# Antibody variants at the surface of ribosomal protein L17

The target was the 50S ribosomal protein L17 from Pseudomonadota.

Target sequence: MRHGHRGRKFGRKRSQRKALLTGLASSLVRYEQIRTTLAKAKDIRPIVEKLVTVGKKGDLAATRRAFSILRDNELVKKLSILGDRYKTRHGGYTRIMKAGFRYGDMAPMAIIEFIDRDPNAKPKKPAEATDSGADEATTKSVEAAAS

Starting antibody Fv, each chain numbered sequentially: VH: QVQLQQSDAELVKPGASVKISCKASGYDDTGYTIHWVKQKPEQGLEWIGYIDMGKGNTKYNEKFKGKATLTADKSSSTAYMQLNSLTSEDSAVYFCKMSAFGYWGQGTTLTVSS VL: DIVMTQSQKFMSTSLGNRVSVTCKASQNVGISVAWFQQKPGQSPKTLIYSASVRHSGVPDRFTGSGSGTDFTLTINNVQSEDLAEYFCQQKSSIPFTFGGGTKLEIK

Predicted complex (target, then binder):
Amino acid sequence: MRHGHRGRKFGRKRSQRKALLTGLASSLVRYEQIRTTLAKAKDIRPIVEKLVTVGKKGDLAATRRAFSILRDNELVKKLSILGDRYKTRHGGYTRIMKAGFRYGDMAPMAIIEFIDRDPNAKPKKPAEATDSGADEATTKSVEAAAS
Amino acid sequence: QVQLQQSDAELVKPGASVKISCKASGYDDTGYTIHWVKQKPEQGLEWIGYIDMGKGNTKYNEKFKGKATLTADKSSSTAYMQLNSLTSEDSAVYFCKMSAFGYWGQGTTLTVSS
Amino acid sequence: DIVMTQSQKFMSTSLGNRVSVTCKASQNVGISVAWFQQKPGQSPKTLIYSASVRHSGVPDRFTGSGSGTDFTLTINNVQSEDLAEYFCQQKSSIPFTFGGGTKLEIK
Repeated sequence: MRHGHRGRKFGRKRSQRKALLTGLASSLVRYEQIRTTLAKAKDIRPIVEKLVTVGKKGDLAATRRAFSILRDNELVKKLSILGDRYKTRHGGYTRIMKAGFRYGDMAPMAIIEFIDRDPNAKPKKPAEATDSGADEATTKSVEAAAS
Repeated sequence: QVQLQQSDAELVKPGASVKISCKASGYDDTGYTIHWVKQKPEQGLEWIGYIDMGKGNTKYNEKFKGKATLTADKSSSTAYMQLNSLTSEDSAVYFCKMSAFGYWGQGTTLTVSS
Repeated sequence: DIVMTQSQKFMSTSLGNRVSVTCKASQNVGISVAWFQQKPGQSPKTLIYSASVRHSGVPDRFTGSGSGTDFTLTINNVQSEDLAEYFCQQKSSIPFTFGGGTKLEIK
């Protein structure tokens, strides 16, 4: 029924933390703006900006590298579009803005977004991607908010 | 709904300067660039330059260096383009646009009279 | 500077037809091409960016294609509201130059 490792958190193991950060990076690439903790925003910024730089190059090796990280052909195609958007920039494709504190644990929150983001990249109703791209507390907070 | 509202048409004398404004609304921060474009009926469209609304960084078309100066007031979400030493060749419609997406201002007609 | 050439200055068609507007770059610009529509007396409107990506709200009947030096905007099932001038622009290198425009007339 329960596994012997109750209480294991994301970020505690290297592989779980990497999967969390990869999920957040994928959401940022897809929706061009996400809300998460300030710490997570700072962690994914270099990952995402490197992915955009890879998208600028567009060679086969770069494409394979991007796919190994994102595991999604649609997102790899999106990286080439983002690479095209920032073709004349050298880094600085994203910004982080402080966004108050999360209810419950007072974690500092942030918005991370692309410069010149497409405001229509997000669904009309912000929903699943924000939840799936947020921290583990967002999933628990949905349960807790019901209490 | 993203909207770019430009300042009214200008009629000016040769040698004067003019400052055209472009106010953005419906975009929820200053993480964008504003591009400026010149349109003359017989000569089509020319890209003038852009300004990053957050940091104030600019890039210019070499043809417009010294002619155009791009500035921004991020507290009012307003970009400005100043045109100096006006001649009849500067008579045109000037557009601002937000980045690569389809948000264009309505245009500002500049007439530099004889 | 990269020269963007739209060889057809005027095109005429009928409602429901398919029309293709072409644009040729003087050097390789990859996919860094956008297409704009400008109706008489109006500001331009972005249709396509990155050669083939439709801007939000643009009807599916507008499609962009090409890479390198040759680019095409295709309008399927032409409608009366498509009476406009169409411009391409490269964004591969500064200055971001425009094509001369193609005016589409509808009989």

All structures and binding effects described here were predicted by computation, and none was measured in the laboratory.

## The light chain and the target helix

The first trial made the light-chain change K91H in CDR-L3, where lysine had no steady contact with the target. The modelled interaction got stronger, and this design became the running best. H91 lay against target D84 and hydrogen-bonded to it, while heavy-chain D28 lost an unfavorable approach to target E113. Although lysine carries the complementary charge, the shorter, more rigid histidine probably placed a hydrogen-bond donor more precisely beside the aspartate.

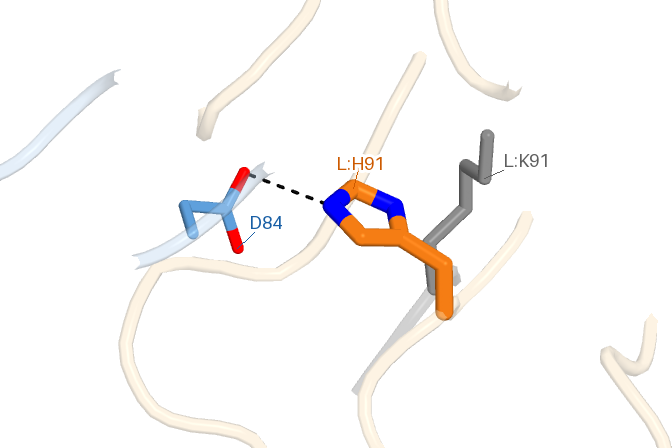
Light-chain K91H beside target D84, with the old side chain in gray, the new one in orange and target residues in blue. Throughout, dashed lines are the polar contacts of just the one model drawn; the text follows the consensus of the predictions, so the two can differ.

Trial 2 combined light-chain Y49D/S56A. Y49, in the framework, had only grazed target I81 and D118, and S56, in CDR-L2, had grazed target N120. Predicted binding was reduced, and the pair was dropped. A56 remained marginal and heavy-chain F101 gained contact with target D116, but D49 brought a negative charge close to target D84. Repulsion was the likely cost, although the two changes were not separated.

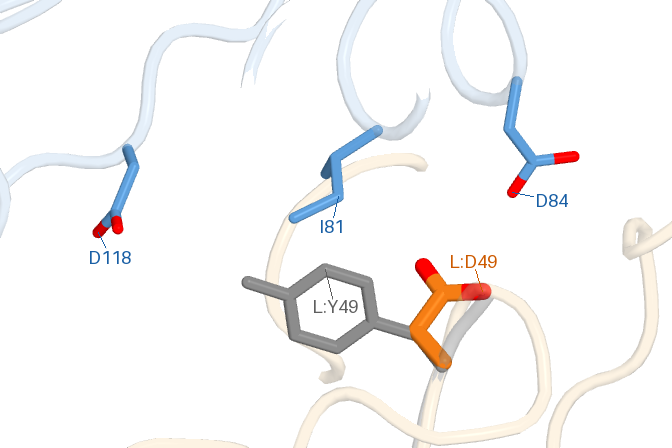
Light-chain Y49D with target I81, D84 and D118.

In trial 3, light-chain S32R replaced a CDR-L1 serine that hydrogen-bonded to target D84. The calculation strongly disfavored the change, and serine was retained. No reliable binding arrangement emerged. Arginine might have been expected to pair with D84, but it was perhaps too long for a site suited to a small hydroxyl group.

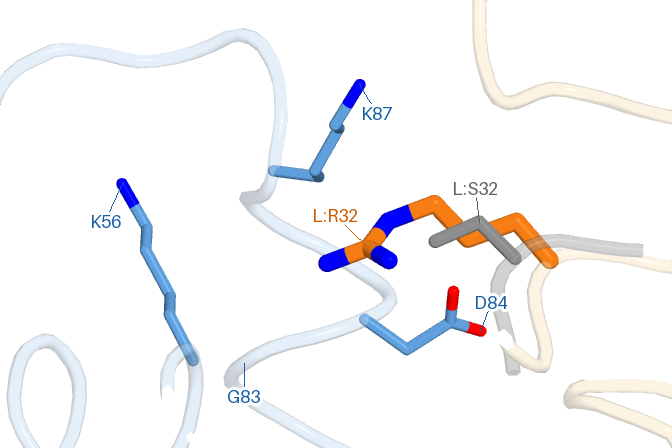
Light-chain S32R with target K56, G83, D84 and K87.

## Contacts around R95 and the helix

Trial 4 paired heavy-chain G31D, in CDR-H1, with light-chain V53S, in CDR-L2. G31 had formed a hydrogen bond between its own backbone and that of target D116, and V53 had rested on target I81. The predicted effect was negative, so neither change was kept. D31 formed a salt bridge with target R95, but the backbone bond disappeared, as did the packing of heavy-chain T33 against D116. S53 scarcely reached I81, although light-chain Y49 and I31 gained contacts with target I81 and S80, respectively. The new contacts apparently failed to repay the lost backbone bond and hydrophobic packing.

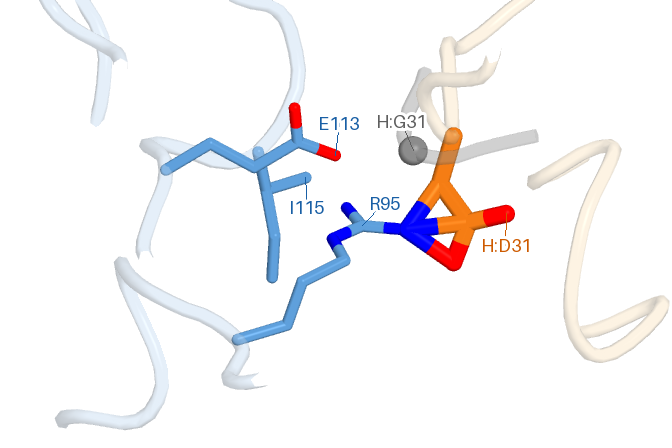
Heavy-chain G31D with target R95, E113 and I115.

Trial 5 introduced heavy-chain G54D/A100H. G54, in CDR-H2, had only brushed target R95, and A100, in CDR-H3, had lacked any steady contact. The pair was expected to enhance affinity and joined light-chain H91 in the running best. D54 formed a salt bridge with R95, heavy-chain D29 gained another to the same arginine, and H100 settled against target R85. Both positions seemed to have room for a side chain that reached an arginine, but their separate contributions remained unknown.

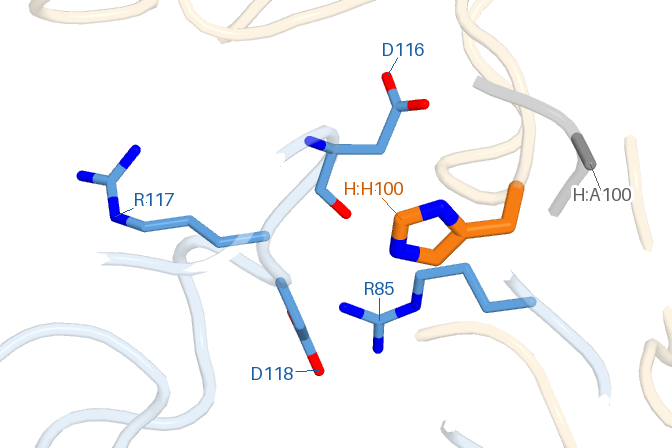
Heavy-chain A100H with target R85, D116, R117 and D118.

## The residues facing D84 and D116

Trial 6 returned to the serine bonded to target D84, with light-chain S32Y. Predicted binding fell sharply, and the change was discarded. The model could not place the antibody with confidence. Tyrosine retains a hydroxyl but carries it on a large ring, so this result and that for arginine both suggested a limit on size.

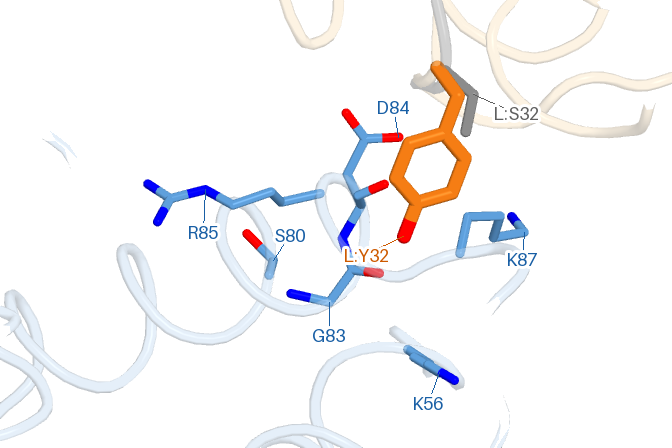
Light-chain S32Y laid onto the earlier design's pose, with target K56, S80, G83, D84, R85 and K87.

Trial 7 joined heavy-chain T33S to light-chain S50Y. T33, in CDR-H1, had packed against target D116 and hydrogen-bonded to it through both backbone and side chain. S50, in CDR-L2, had lain against target D84 and hydrogen-bonded to it. The predicted effect was strongly negative, and both original residues stayed. With no dependable pose, the cause could only be inferred. Crowding of D84 by tyrosine was plausible, though the loss of threonine's methyl group may also have mattered.

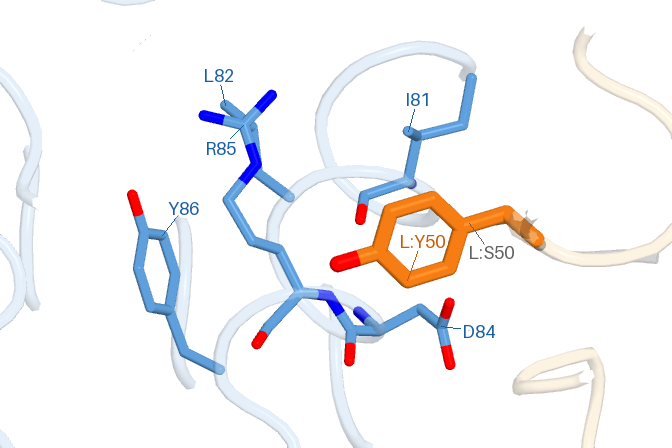
Light-chain S50Y laid onto the earlier design's pose, with target I81, L82, D84, R85 and Y86.

## The heavy-chain loops along the target surface

In trial 8, heavy-chain H100P replaced the histidine resting on target R85. The modelled interaction became much weaker, so histidine was kept. No well-defined complex was predicted. Since alanine had earlier supported a pose without steady contact here, proline probably did more than remove packing: its ring restricts the backbone and may have distorted CDR-H3.

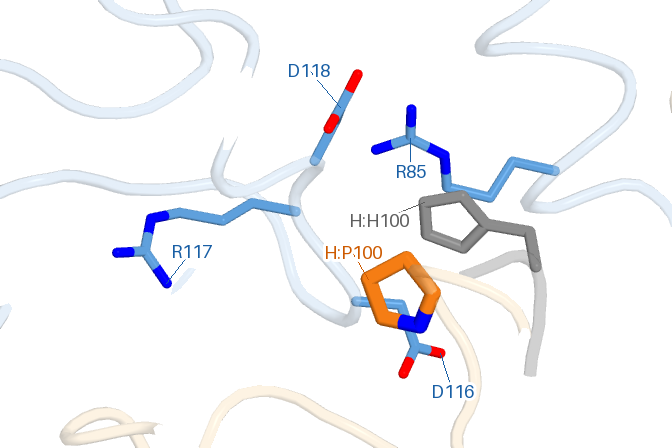
Heavy-chain H100P laid onto the earlier design's pose, with target R85, D116, R117 and D118.

Trial 9 tested heavy-chain G31Q at the glycine whose backbone bonded to target D116. The change was expected to reduce affinity and was not adopted. Q31 preserved that bond and packed against target R95 and E113. However, heavy-chain D29 lost its salt bridge to R95, and heavy-chain K55 came up against that arginine, bringing positive charges together. Like aspartate, glutamine may have been large enough to disturb the neighboring contacts.

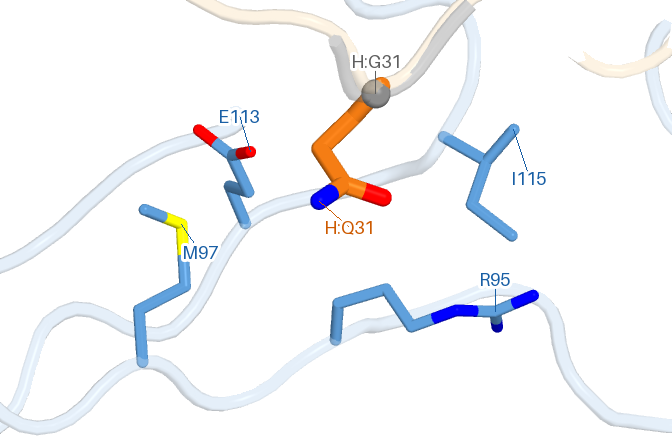
Heavy-chain G31Q with target R95, M97, E113 and I115.

Trial 10 made heavy-chain F101L in CDR-H3, where phenylalanine lay against target D118. Predicted binding was essentially unchanged, and the running best stood. L101 contacted target D116 instead, and light-chain I94 gained contact with target T88. The aromatic ring thus appeared dispensable.

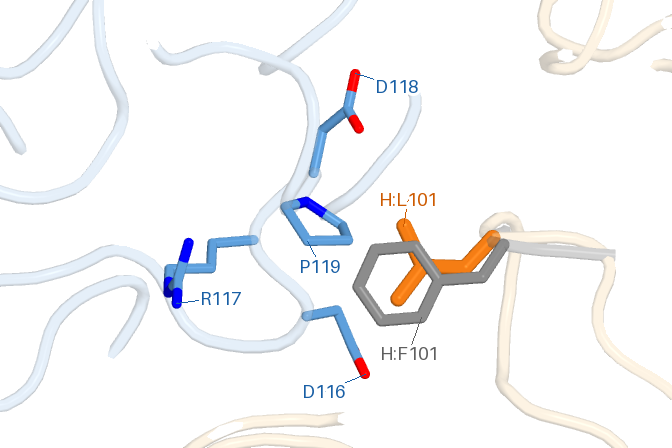
Heavy-chain F101L with target D116, R117, D118 and P119.

Trial 11 combined heavy-chain T33S/D54G/H100A with light-chain V33L. The heavy-chain residues had engaged target D116, R95 and R85, respectively, whereas V33, in CDR-L1, had no steady contact. The calculation heavily disfavored this set, and it was abandoned. S33 kept the hydrogen bonds to D116 but lost the packing, G54 lost the salt bridge, and neither A100 nor L33 held on to the target. Heavy-chain S99 gained a hydrogen bond to D116, while light-chain S56 lost one to target N120. Undoing trial 5 probably explained part of the decline, but no single change could be blamed.

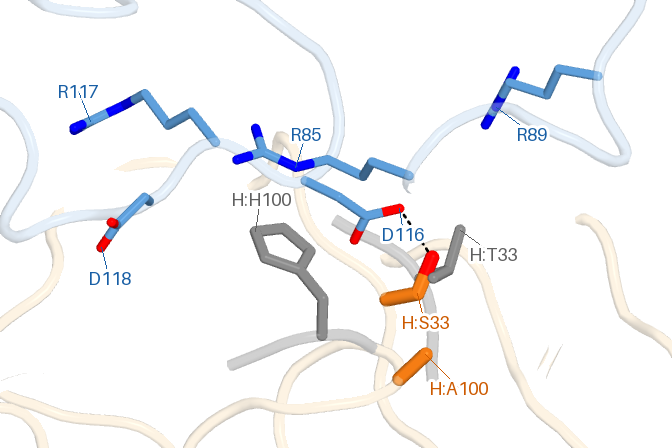
Heavy-chain T33S/H100A with target R85, R89, D116, R117 and D118.

## The light chain at N120 and D84

In trial 12, light-chain S56N replaced a serine that, in the running best, hydrogen-bonded to target N120. The predicted effect was about neutral, and serine remained. N56 lay against N120 without the hydrogen bond, suggesting that this contact tolerated some variation.

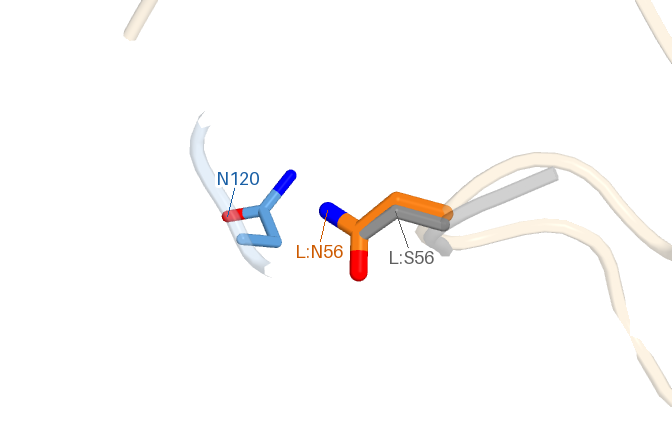
Light-chain S56N with target N120.

Trial 13 introduced light-chain I31N/S50D. I31, in CDR-L1, and S50 had both packed against target D84, and S50 had also hydrogen-bonded to it. The pair was expected to reduce affinity greatly and was set aside. The binding geometry became uncertain. Aspartate at position 50 would exchange a hydrogen-bond donor for a charge that repels D84, while asparagine would remove nonpolar surface, and either could have contributed.

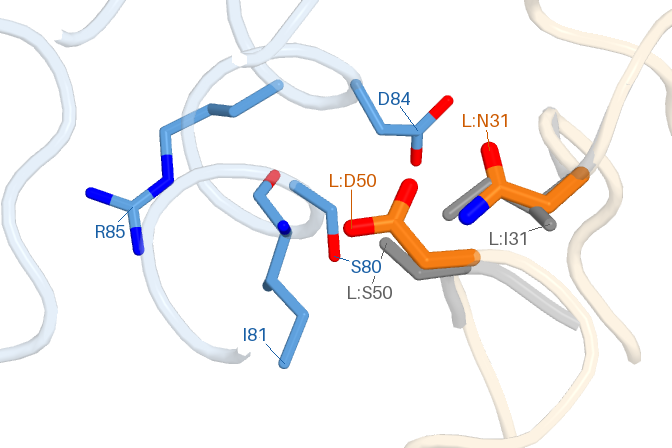
Light-chain I31N/S50D laid onto the earlier design's pose, with target S80, I81, D84 and R85.

## The target loop from I115 to P119

Trial 14 combined heavy-chain G31A/Y50Q/F101P with light-chain I94T. G31 had bonded to the backbone of target D116, and F101 had rested on target D118. Neither Y50, in CDR-H2, nor I94, in CDR-L3, had a steady contact. Predicted binding was improved, and all four changes entered the running best.

A31 kept the backbone bond and added packing against target R95 and I115, while P101 lay against target P119. Heavy-chain H100 gained contact with D118, and heavy-chain K59 hydrogen-bonded to the backbone of target T88, although heavy-chain T33 lost its packing on D116. Q50 and T94 made no steady contacts, leaving their roles unexplained. Alanine may have filled a space too tight for aspartate or glutamine, but none of the four changes was tested alone.

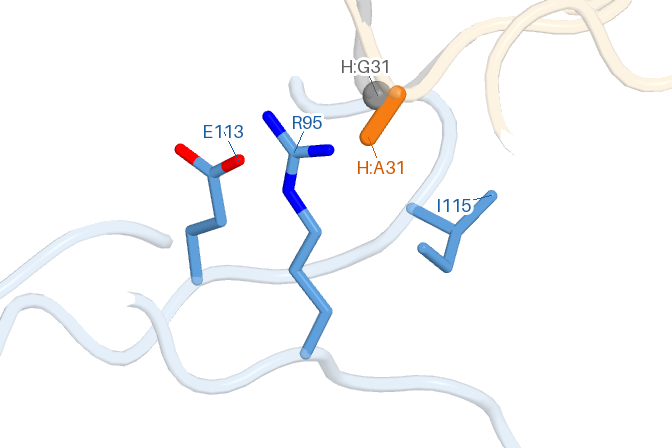
Heavy-chain G31A with target R95, E113 and I115.

## The complete interface

The best design overall came from trial 14 and carried heavy-chain G31A/Y50Q/G54D/A100H/F101P and light-chain K91H/I94T. Its predicted binding was far stronger than that of the starting antibody, and its interface was modelled with confidence.

Final sequence: VH: QVQLQQSDAELVKPGASVKISCKASGYDDTAYTIHWVKQKPEQGLEWIGQIDMDKGNTKYNEKFKGKATLTADKSSSTAYMQLNSLTSEDSAVYFCKMSHPGYWGQGTTLTVSS VL: DIVMTQSQKFMSTSLGNRVSVTCKASQNVGISVAWFQQKPGQSPKTLIYSASVRHSGVPDRFTGSGSGTDFTLTINNVQSEDLAEYFCQQHSSTPFTFGGGTKLEIK

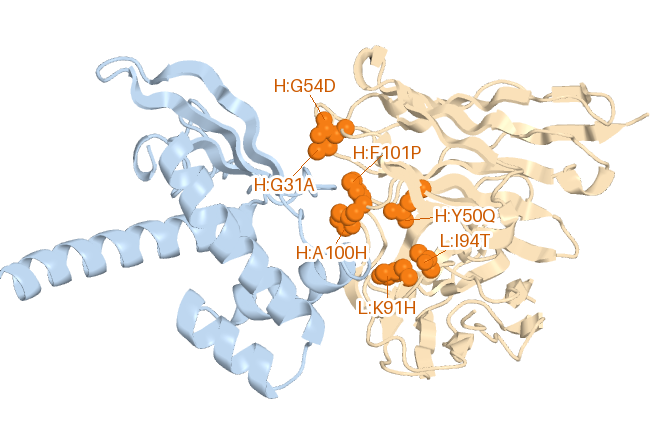
The whole final complex, with the target in pale blue, the antibody in pale orange and side chains that differ from the start as orange spheres.

Around target D84, the predictions favored compact hydrogen-bond donors: light-chain S32, S50 and H91, with nonpolar packing from light-chain I31 and, on target I81, from V53. Bulky residues at light-chain position 32 were strongly disfavored, as were combinations placing tyrosine or aspartate at position 50. The pair containing aspartate at light-chain position 49 also weakened predicted binding.

For the heavy chain, the favored design offered acidic side chains to target arginines: D29 and D54 to R95, D52 to R89, and D28 and D29 to R117. It held target D116 through heavy-chain T33 and the backbone of position 31, where glycine or alanine appeared preferable to larger residues. At heavy-chain position 100, the predictions favored histidine against target R85 and argued against proline, whereas position 101 accepted several nonpolar side chains. Overall, they favored added contacts that left the close fit around D84 and the hydrogen bonds to D116 intact.